A glutamate on a surface helix sat at the heart of the site, with small alanines beside it and several arginines around the edges. The target was a CBS domain-containing protein from the Terrabacteria group, and the binder was an antibody Fv.

Target sequence: MSPRAAWRLESLGFTQVFDYTAGKADWFAFGLPAEGKLAELPRAGEAARRDVPTCRLTERVGDVRTRVEAAGWDTCLVVNEEGVVLGRLRAEALGADAAALVETIMEPGPTTIRPNTLLEAITTRMQARKVDSVVVSTSDGRLVGVLFRSDAARRLADVQGASEGGV

Starting binder: VH: EVQLVQSGAEVKKPGESLKISCKGSGYTSTIGFIGWVRQMPGKGLEWMGIIFILDSITRYSPSFQGQVTISADKSITTAYLQWSSLKASDTAMYYCARLRRRGGEVEAHWGQGTLVTVSS VL: DIVMTQTPLSSPVTLGQPASISCRSSQSLDVPGVRPSLYWLQQRPGQPPRLLIYEVFIRASGVPDRFSGSGAGTDFTLKISRVEAEDVGVYYCMQKDPATWTFGGGTKVEIK

In silico complex, binder last:
Amino acid sequence: MSPRAAWRLESLGFTQVFDYTAGKADWFAFGLPAEGKLAELPRAGEAARRDVPTCRLTERVGDVRTRVEAAGWDTCLVVNEEGVVLGRLRAEALGADAAALVETIMEPGPTTIRPNTLLEAITTRMQARKVDSVVVSTSDGRLVGVLFRSDAARRLADVQGASEGGV
Amino acid sequence: EVQLVQSGAEVKKPGESLKISCKGSGYTSTIGFIGWVRQMPGKGLEWMGIIFILDSITRYSPSFQGQVTISADKSITTAYLQWSSLKASDTAMYYCARLRRRGGEVEAHWGQGTLVTVSS
Amino acid sequence: DIVMTQTPLSSPVTLGQPASISCRSSQSLDVPGVRPSLYWLQQRPGQPPRLLIYEVFIRASGVPDRFSGSGAGTDFTLKISRVEAEDVGVYYCMQKDPATWTFGGGTKVEIK
Repeated sequence: MSPRAAWRLESLGFTQVFDYTAGKADWFAFGLPAEGKLAELPRAGEAARRDVPTCRLTERVGDVRTRVEAAGWDTCLVVNEEGVVLGRLRAEALGADAAALVETIMEPGPTTIRPNTLLEAITTRMQARKVDSVVVSTSDGRLVGVLFRSDAARRLADVQGASEGGV
Repeated sequence: EVQLVQSGAEVKKPGESLKISCKGSGYTSTIGFIGWVRQMPGKGLEWMGIIFILDSITRYSPSFQGQVTISADKSITTAYLQWSSLKASDTAMYYCARLRRRGGEVEAHWGQGTLVTVSS
Repeated sequence: DIVMTQTPLSSPVTLGQPASISCRSSQSLDVPGVRPSLYWLQQRPGQPPRLLIYEVFIRASGVPDRFSGSGAGTDFTLKISRVEAEDVGVYYCMQKDPATWTFGGGTKVEIK
């Protein structure tokens, strides 16, 4: 964690820095002062789904959609060998001819956000622009996951309910 | 709204063939899969298999592999469950179901069921 | 092969009182960064099953908030905070892998 982030946590009365992974409950019982919730603001990376299916440029749509559907998704992210996001296949593209190459039908270069983006800020933007999901990636473009607006809203309600239970 | 409508109840004799159907409303519902579930009288739910309608790719539960045939007609968004030779032990309620993620939500639709009675 | 075990087999409950249904999997359903694919279904008498809860605790559309799910690892629970007459039926847990489904044996909820 950067020195500036650590300074903010200490000035708000927190003595413990969290590395959020999968919402482990032992970190919720931190026993901190009632006013210490600013440093715990949820981020996009925490709410993003990491099980989004991926595929490669040279795959055929028929193989990809079977895998995507079996995983219970309706979208797939096209990545290279390094995990860098190159494109996206939405439900419409997944319904294309089975022999089609991913490269020829993908939506290239989807907009991405960083994992440390504040969840409330991105959720507000998604609502205003009527966007249901956004791709989360590292600064060098490596896939982290997909943030759904519904998941973001649910996570924000959970955090707010815990705060209101103390407030 | 997606609906799954199954074919009507069947009364059959052992050794007869049977094909029952599960029709989804709307052609936009062809993306995804249909699962088949058996419920023997007074018993719980048993997964039989699934079909990916668009490609007609099937996956069977090991208990039902070779016992039934699952197929589809994507032009009418219909899945089928078929026996070449019924046994009395095939007497059961048969459901089709679709569970799919649309965006961040899971949608589930169940057919009304098809009662199959096999008796001498 | 995952086995799902439900207890109790039958849960007679006084109207307005809570009910609790347990489901145990033979293997942990935890996957890092992913909520377990653990579902709860309700089957009212003479009706097809209906989805109540998905991903352990998320209520499906139209499901009253008296239904709640919880759990992790191998142990999962469905709770009904105040049982109503319409809640009579059989409840199933279900685990979904890609392309496979595994049901629990069911728990009958009835009014005593």

All structures and outcomes here were computed rather than measured, and real binding may differ. The prefixes H: and L: mark the binder's heavy and light chains, and unprefixed residues belong to the target. Numbering runs sequentially along each chain and follows no antibody scheme.

In the starting model, the first two heavy-chain loops, CDR-H1 and CDR-H2, met that glutamate, Glu69, and its helix, where H:Asp55 formed a salt bridge with Arg65. CDR-H3 reached Arg49 and Ser150, while the light chain contacted Arg49, Asp51, Ala70 and Arg154. This design was the first running best.

## Variant 1: Four loops at once

The combination of H:Gly32→His, H:Gly103→Asp, L:Val34→His and L:Pro98→Ile was strongly disfavored by the calculation. Previously, H:Gly32 had hydrogen-bonded to Glu69 through its backbone, H:Gly103 had grazed Asp74 and Phe148, and L:Val34 and L:Pro98 had rested on Asp51 and Ala70, respectively. The variant could not be placed reliably on the target. Replacing the glycines may have crowded the interface, but no single mutation could be blamed.

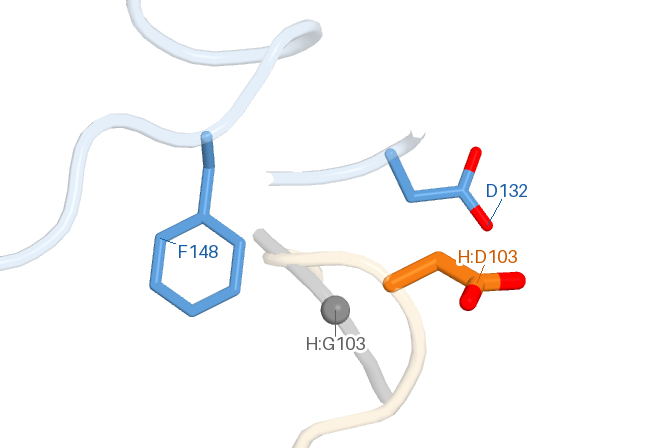
H:Gly103→Asp near Asp132 and Phe148, with the old residue in gray, the new side chain in orange and target residues in blue. In every panel, a dashed line is a polar contact in that particular model; the description keeps to bonds found in a majority of the models.

## Variant 2: The base of CDR-H3

H:Leu99→Phe left predicted binding essentially unchanged. Neither side chain made lasting contact with the target. Elsewhere, H:Arg101 gained a hydrogen bond to the Gly72 backbone, while those from H:Gly32 to Glu69 and from L:Lys96 to Ala70 disappeared. The starting design remained the running best.

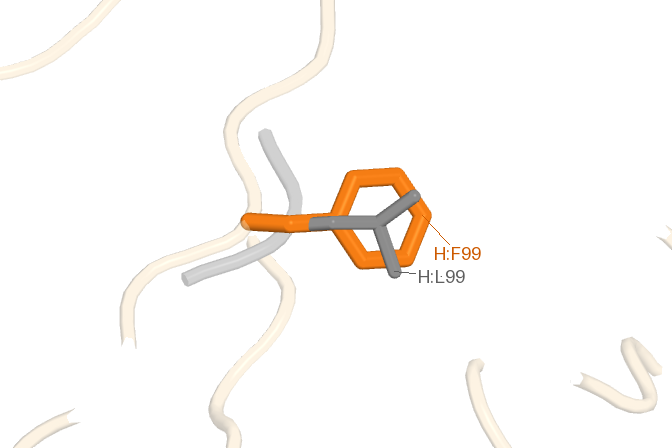
H:Leu99→Phe, with no target residue near enough to be drawn.

## Variant 3: Light-chain charge

Together, L:Arg35→Pro and L:Pro98→Glu were predicted to strengthen binding, and both were carried forward. L:Arg35 had held its positive charge near Arg49 and Arg154, whereas the neutral proline only brushed Arg49. L:Glu98 lay against Ala70, as its predecessor had. Reduced repulsion was a plausible contribution, although the pairing left the credit uncertain.

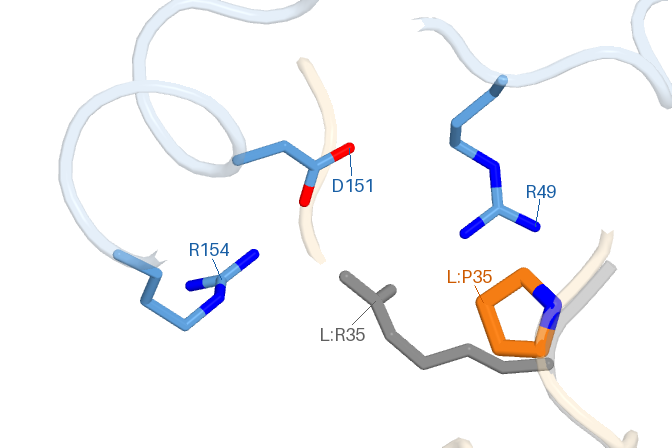
L:Arg35→Pro beside Arg49, Asp151 and Arg154.

## Variant 4: Leucine against the helix

H:Phe52→Leu came out ahead in the prediction and joined the running best. The ring had covered Thr66, Glu69 and Ala70, and leucine gave up only Ala70. Meanwhile, H:Thr30 gained a hydrogen bond to Glu69, and H:Phe33 settled against Glu69 and Ala70. The smaller side chain probably let CDR-H1 fit the helix more closely, a reminder to look at a mutation's neighbors too.

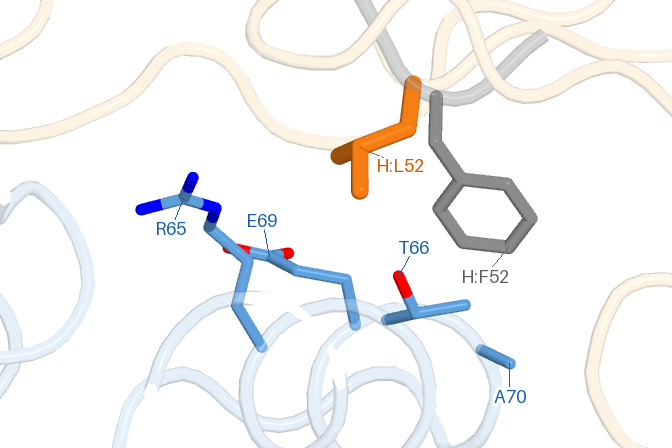
H:Phe52→Leu facing Arg65, Thr66, Glu69 and Ala70.

## Variant 5: Around the rim

Predicted binding improved with H:Ile57→Val, L:Gly33→Phe, L:Asp97→Ser and L:Ala99→Thr, and all four were kept. L:Phe33 lay against Arg50, which glycine had scarcely reached, and L:Thr99 firmed up a faint contact with Ala70. H:Val57 drew back from Thr66, and L:Ser97, like the aspartate, had no stable partner. Aromatic rings suit the flat face of arginine, so L:Phe33 may have helped, but its effect was not isolated.

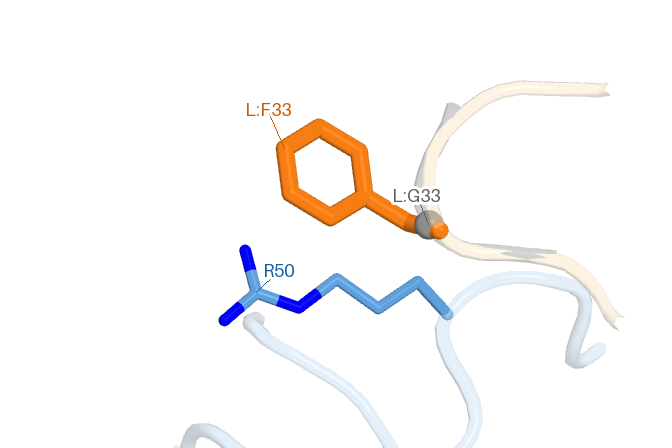
L:Gly33→Phe next to Arg50.

## Variant 6: The tip of CDR-H3

H:Arg102→Ser made no appreciable difference to the prediction and was not retained. Both residues merely skimmed Asp74, suggesting that the arginine had gained little from the opposite charge nearby.

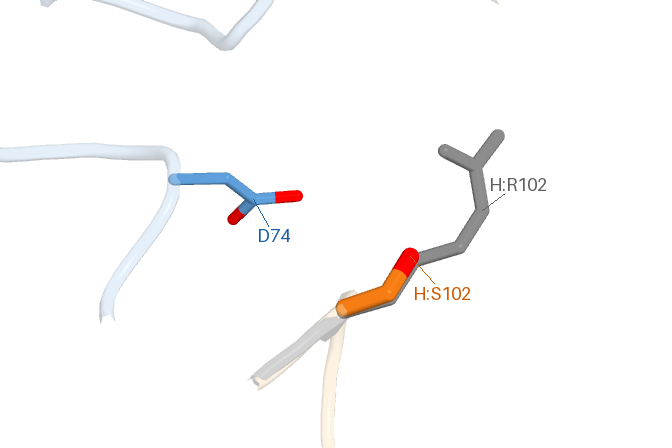
H:Arg102→Ser near Asp74.

## Variant 7: Across the heavy-chain loops

H:Ser29→Asn, H:Leu54→Val, H:Asp55→Lys and H:Gly104→His were together expected to hurt badly. In the running best, H:Ser29 touched Ala91, H:Leu54 and H:Asp55 held Arg65, and the H:Gly104 backbone hydrogen-bonded to Ser150. The variant yielded no trustworthy complex. Putting a positive lysine opposite Arg65 was an obvious suspect, though any of the mutations could have contributed.

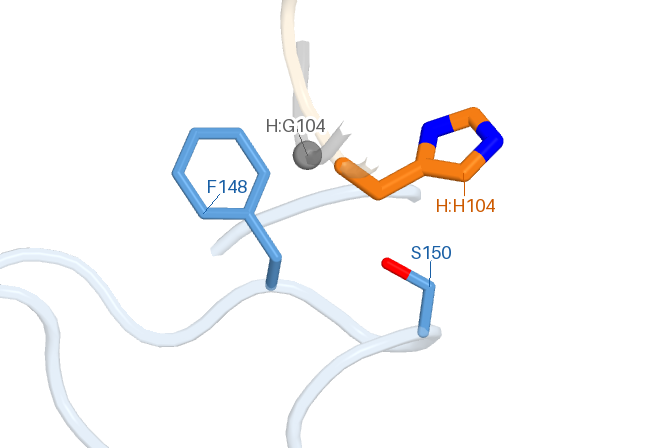
H:Gly104→His beside Phe148 and Ser150.

## Variant 8: Isoleucine in CDR-H2

H:Asp55→Ile alone sharply reduced predicted binding. Isoleucine has no charge with which to replace the salt bridge to Arg65, and the binder's placement became uncertain. This single mutation suggested that the aspartate was an anchor for the interface.

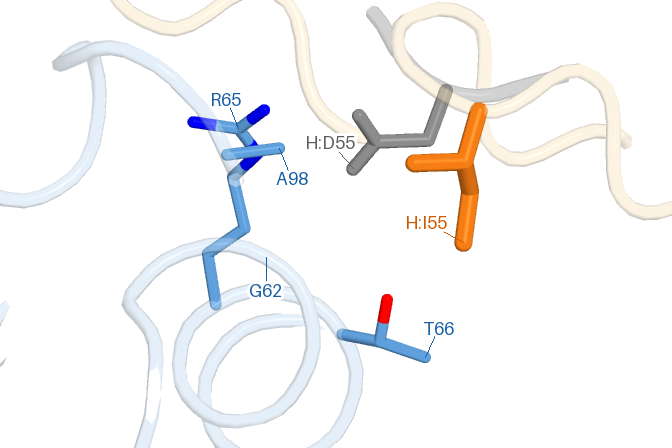
H:Asp55→Ile laid onto the earlier design's pose, near Gly62, Arg65, Thr66 and Ala98.

## Variant 9: Tryptophan in CDR-H3

H:Arg101→Trp came out behind the running best in the prediction. Despite its like charge, the arginine had nestled against Arg49 as well as Trp73, with a backbone-to-backbone hydrogen bond to Gly72. Tryptophan touched all of these and Phe148, but that bond vanished, as did the one from L:Lys96 to Ala70. The bulky ring may have disturbed the local fit more than its added contact could repay.

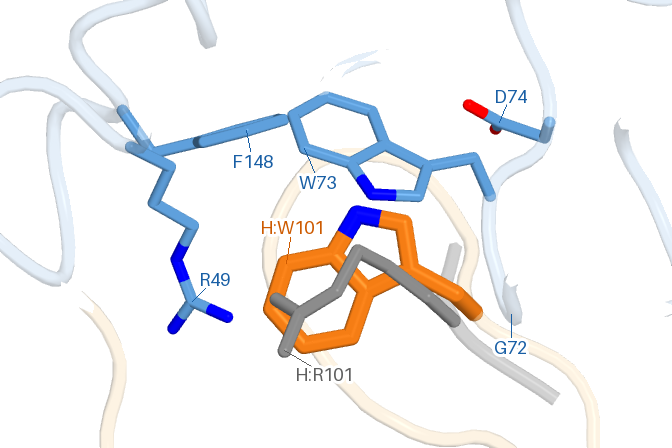
H:Arg101→Trp among Arg49, Gly72, Trp73, Asp74 and Phe148.

## Variant 10: Two light-chain arginines

With L:Pro35→Arg and L:Lys96→Arg, predicted binding was about the same, and neither was adopted. L:Arg96 hydrogen-bonded to the backbone of Glu69 as well as that of Ala70, the lysine's partner. Where proline had brushed Arg49, the restored L:Arg35 made no persistent contact. Either the mutations offset each other, or this arginine cost little in its new setting.

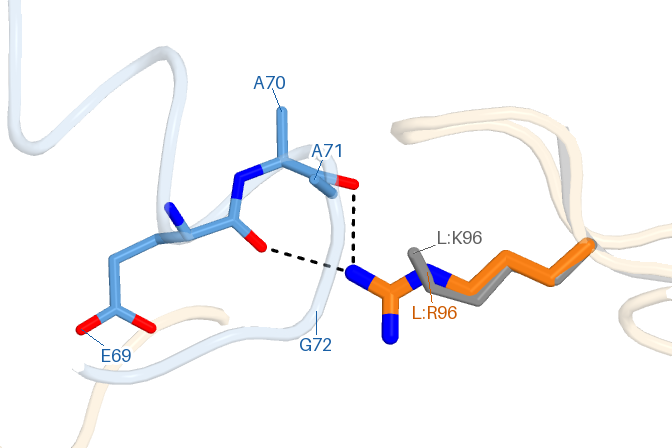
L:Lys96→Arg near Glu69, Ala70, Ala71 and Gly72, with the old binder laid onto the new pose.

## Variant 11: Serine in CDR-H2

The calculation heavily disfavored H:Val57→Ser. Valine had made only glancing contact with Thr66, yet the serine variant had no dependable binding position, so the contacts did not explain the loss. Since isoleucine and valine had both been accommodated, a branched hydrophobic side chain may have supported the loop's shape.

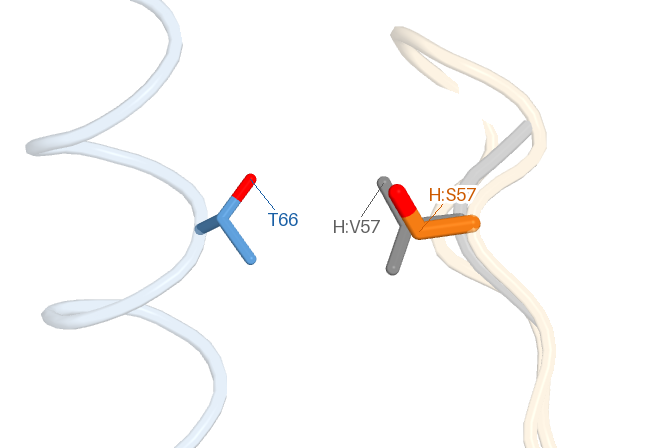
H:Val57→Ser laid onto the earlier design's pose, beside Thr66.

## Variant 12: Aromatics and an amide

H:Asp55→Tyr, H:Arg100→Asn, L:Tyr54→Trp and L:Thr99→Trp were predicted to weaken binding greatly. The rings all found surfaces: H:Tyr55 met Gly62, Arg65 and Ala98, the framework residue L:Trp54 leaned more firmly on Arg154, and L:Trp99 spanned Thr66 and Ala70. CDR-H3 also gained contacts with Asp74 and Ser150.

However, the salt bridge to Arg65 was gone, and another, from H:Arg100 to Glu69, became a hydrogen bond. H:Ser29, H:Thr30 and H:Leu54 also lost their partners. The extra packing apparently could not replace these interactions.

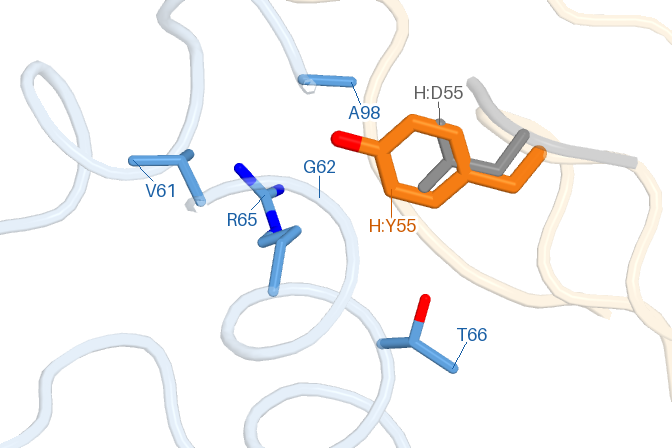
H:Asp55→Tyr among Val61, Gly62, Arg65, Thr66 and Ala98.

## Variant 13: CDR-H3 and CDR-L1

Predicted binding was reduced by H:Arg102→Pro, H:Gly104→Arg, H:Glu105→Asp and L:Phe33→His. The binder shifted on the target, and although L:His33 still met Arg50, the mutated heavy-chain residues held no consistent contacts. The H:Gly104 backbone bond to Ser150 was among the losses. Adding proline and removing glycine may have reshaped the loop.

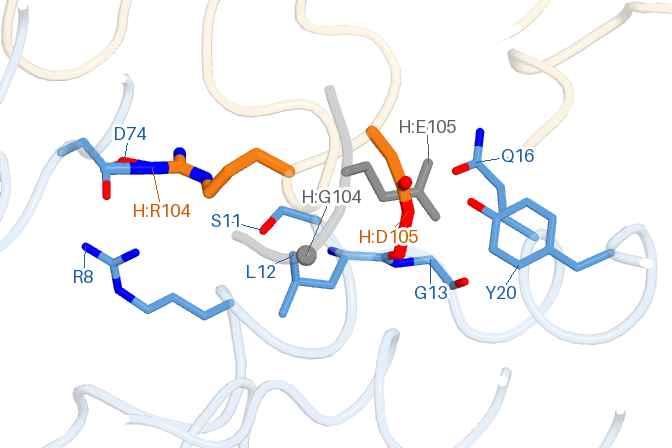
H:Gly104→Arg and H:Glu105→Asp, with the old binder laid onto the new pose and target residues including Arg8, Leu12, Tyr20 and Asp74.

## Variant 14: Glycines, arginine and tyrosine

The set H:Gly32→Arg, H:Arg100→Tyr, H:Gly104→Met and L:Tyr54→Arg fell far behind in the prediction. No convincing complex emerged, so any explanation rested on the old contacts. Glu69 lost its charged partner, long side chains replaced glycines beside Glu69 and Ser150, and a positive charge arrived near Arg154. Each was a possible liability.

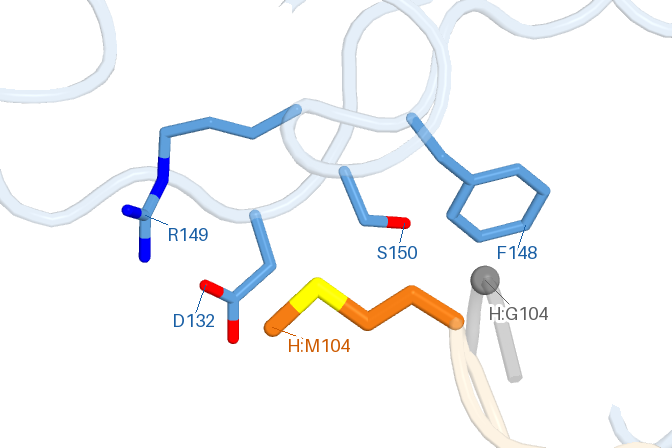
H:Gly104→Met near Asp132, Phe148, Arg149 and Ser150.

## Variant 15: Smaller side chains and a hydroxyl

H:Leu52→Gly, H:Asp55→Gly, H:Arg101→Ser and L:Phe33→Tyr were jointly expected to hurt severely. The heavy-chain mutations removed side chains that had engaged Thr66, Glu69, Arg65, Arg49 and Trp73, while tyrosine added a hydroxyl to the ring beside Arg50. The model could not settle on a placement, consistent with the other replacements of H:Asp55, though not attributable to that position alone.

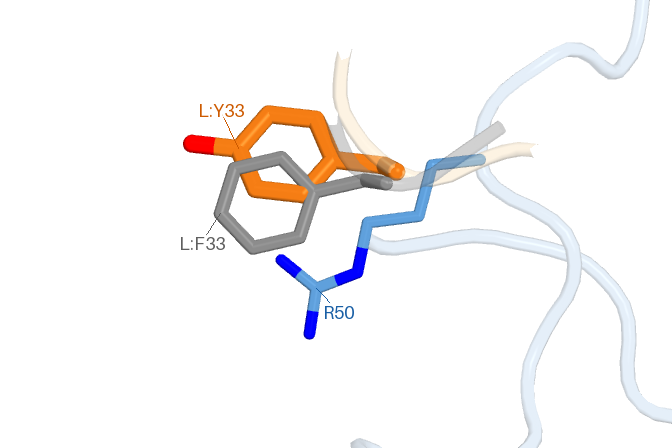
L:Phe33→Tyr laid onto the earlier design's pose, next to Arg50.

## Variant 16: Methionine in CDR-L3

L:Thr99→Met was neither favored nor disfavored by the calculation, so threonine stayed. Both side chains rested on Ala70. H:Ser29 gained contact with Glu92, while the hydrogen bonds from H:Arg101 to Gly72 and from L:Lys96 to Ala70 were lost. Those bonds therefore seemed dispensable here, and their loss alone may not have explained variant 9.

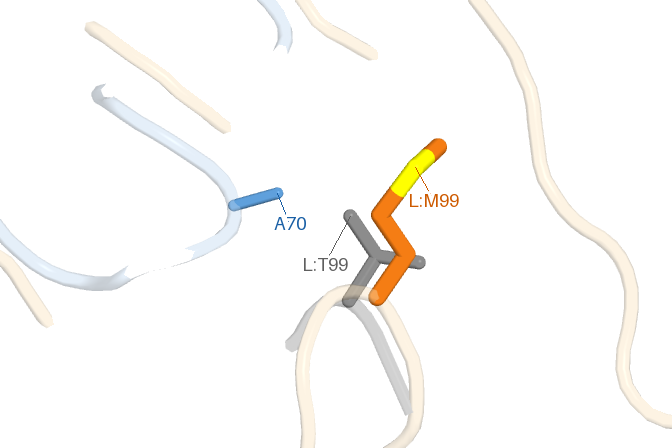
L:Thr99→Met beside Ala70, with the old binder laid onto the new pose.

## Variant 17: Asparagine in CDR-L1

After L:Val34→Asn, predicted binding was effectively unchanged, and valine was kept. Asparagine lay against Asp51 as valine had, with no new hydrogen bond from its polar group.

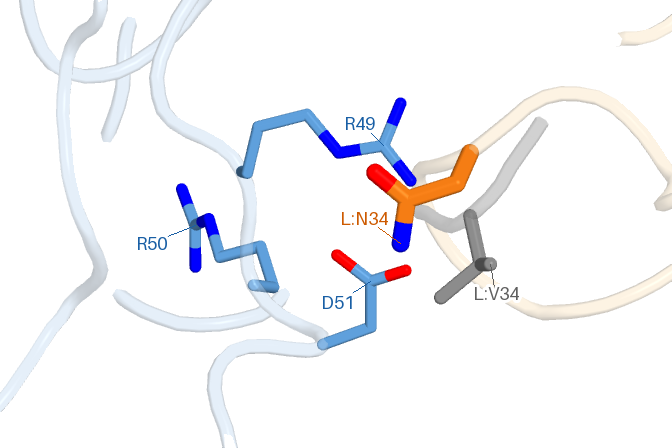
L:Val34→Asn near Arg49, Arg50 and Asp51.

## The resulting design

Variant 5 was the best overall, with predicted binding far better than that of the start. It carried H:Phe52→Leu, H:Ile57→Val, L:Gly33→Phe, L:Arg35→Pro, L:Asp97→Ser, L:Pro98→Glu and L:Ala99→Thr, and its interface was modelled with confidence.

Final binder: VH: EVQLVQSGAEVKKPGESLKISCKGSGYTSTIGFIGWVRQMPGKGLEWMGIILILDSVTRYSPSFQGQVTISADKSITTAYLQWSSLKASDTAMYYCARLRRRGGEVEAHWGQGTLVTVSS VL: DIVMTQTPLSSPVTLGQPASISCRSSQSLDVPFVPPSLYWLQQRPGQPPRLLIYEVFIRASGVPDRFSGSGAGTDFTLKISRVEAEDVGVYYCMQKSETTWTFGGGTKVEIK

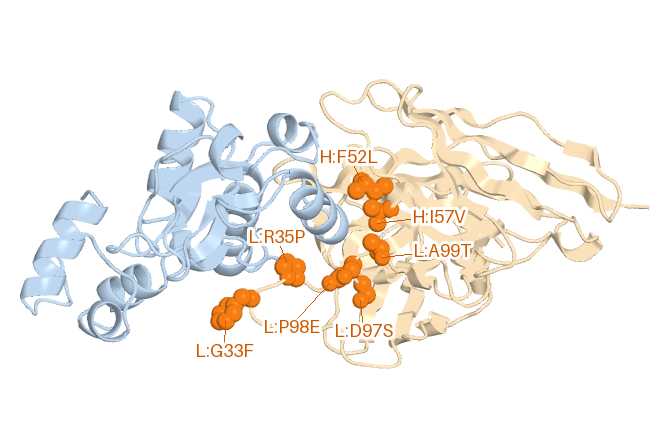
The whole final complex, with the target in pale blue, the binder in pale orange and side chains that differ from the start as orange spheres.

## What the target wanted

The predictions favored complementary charges along the target helix: H:Asp55 opposite Arg65 and, on less direct evidence, H:Arg100 opposite Glu69. Around them, they preferred leucine to phenylalanine at H:52, with H:Thr30 and H:Phe33 close against the helix, and a branched hydrophobic residue at H:57.

Beyond the helix, the favored design paired L:Glu55 with Arg49, laid an aromatic L:Phe33 on Arg50, and kept a neutral residue at L:35. Its CDR-H3 used H:Arg101 against Arg49 and Trp73, and a glycine backbone at H:104 to reach Ser150. Positions H:99, H:102, L:34 and L:99 tolerated the single mutations tried.

The predictions argued against replacing H:Asp55, putting serine at H:57 or putting tryptophan at H:101. Every variant that enlarged H:Gly32 or H:Gly104 also fell behind, though always with other mutations present. Added bulk did not make up for lost salt bridges.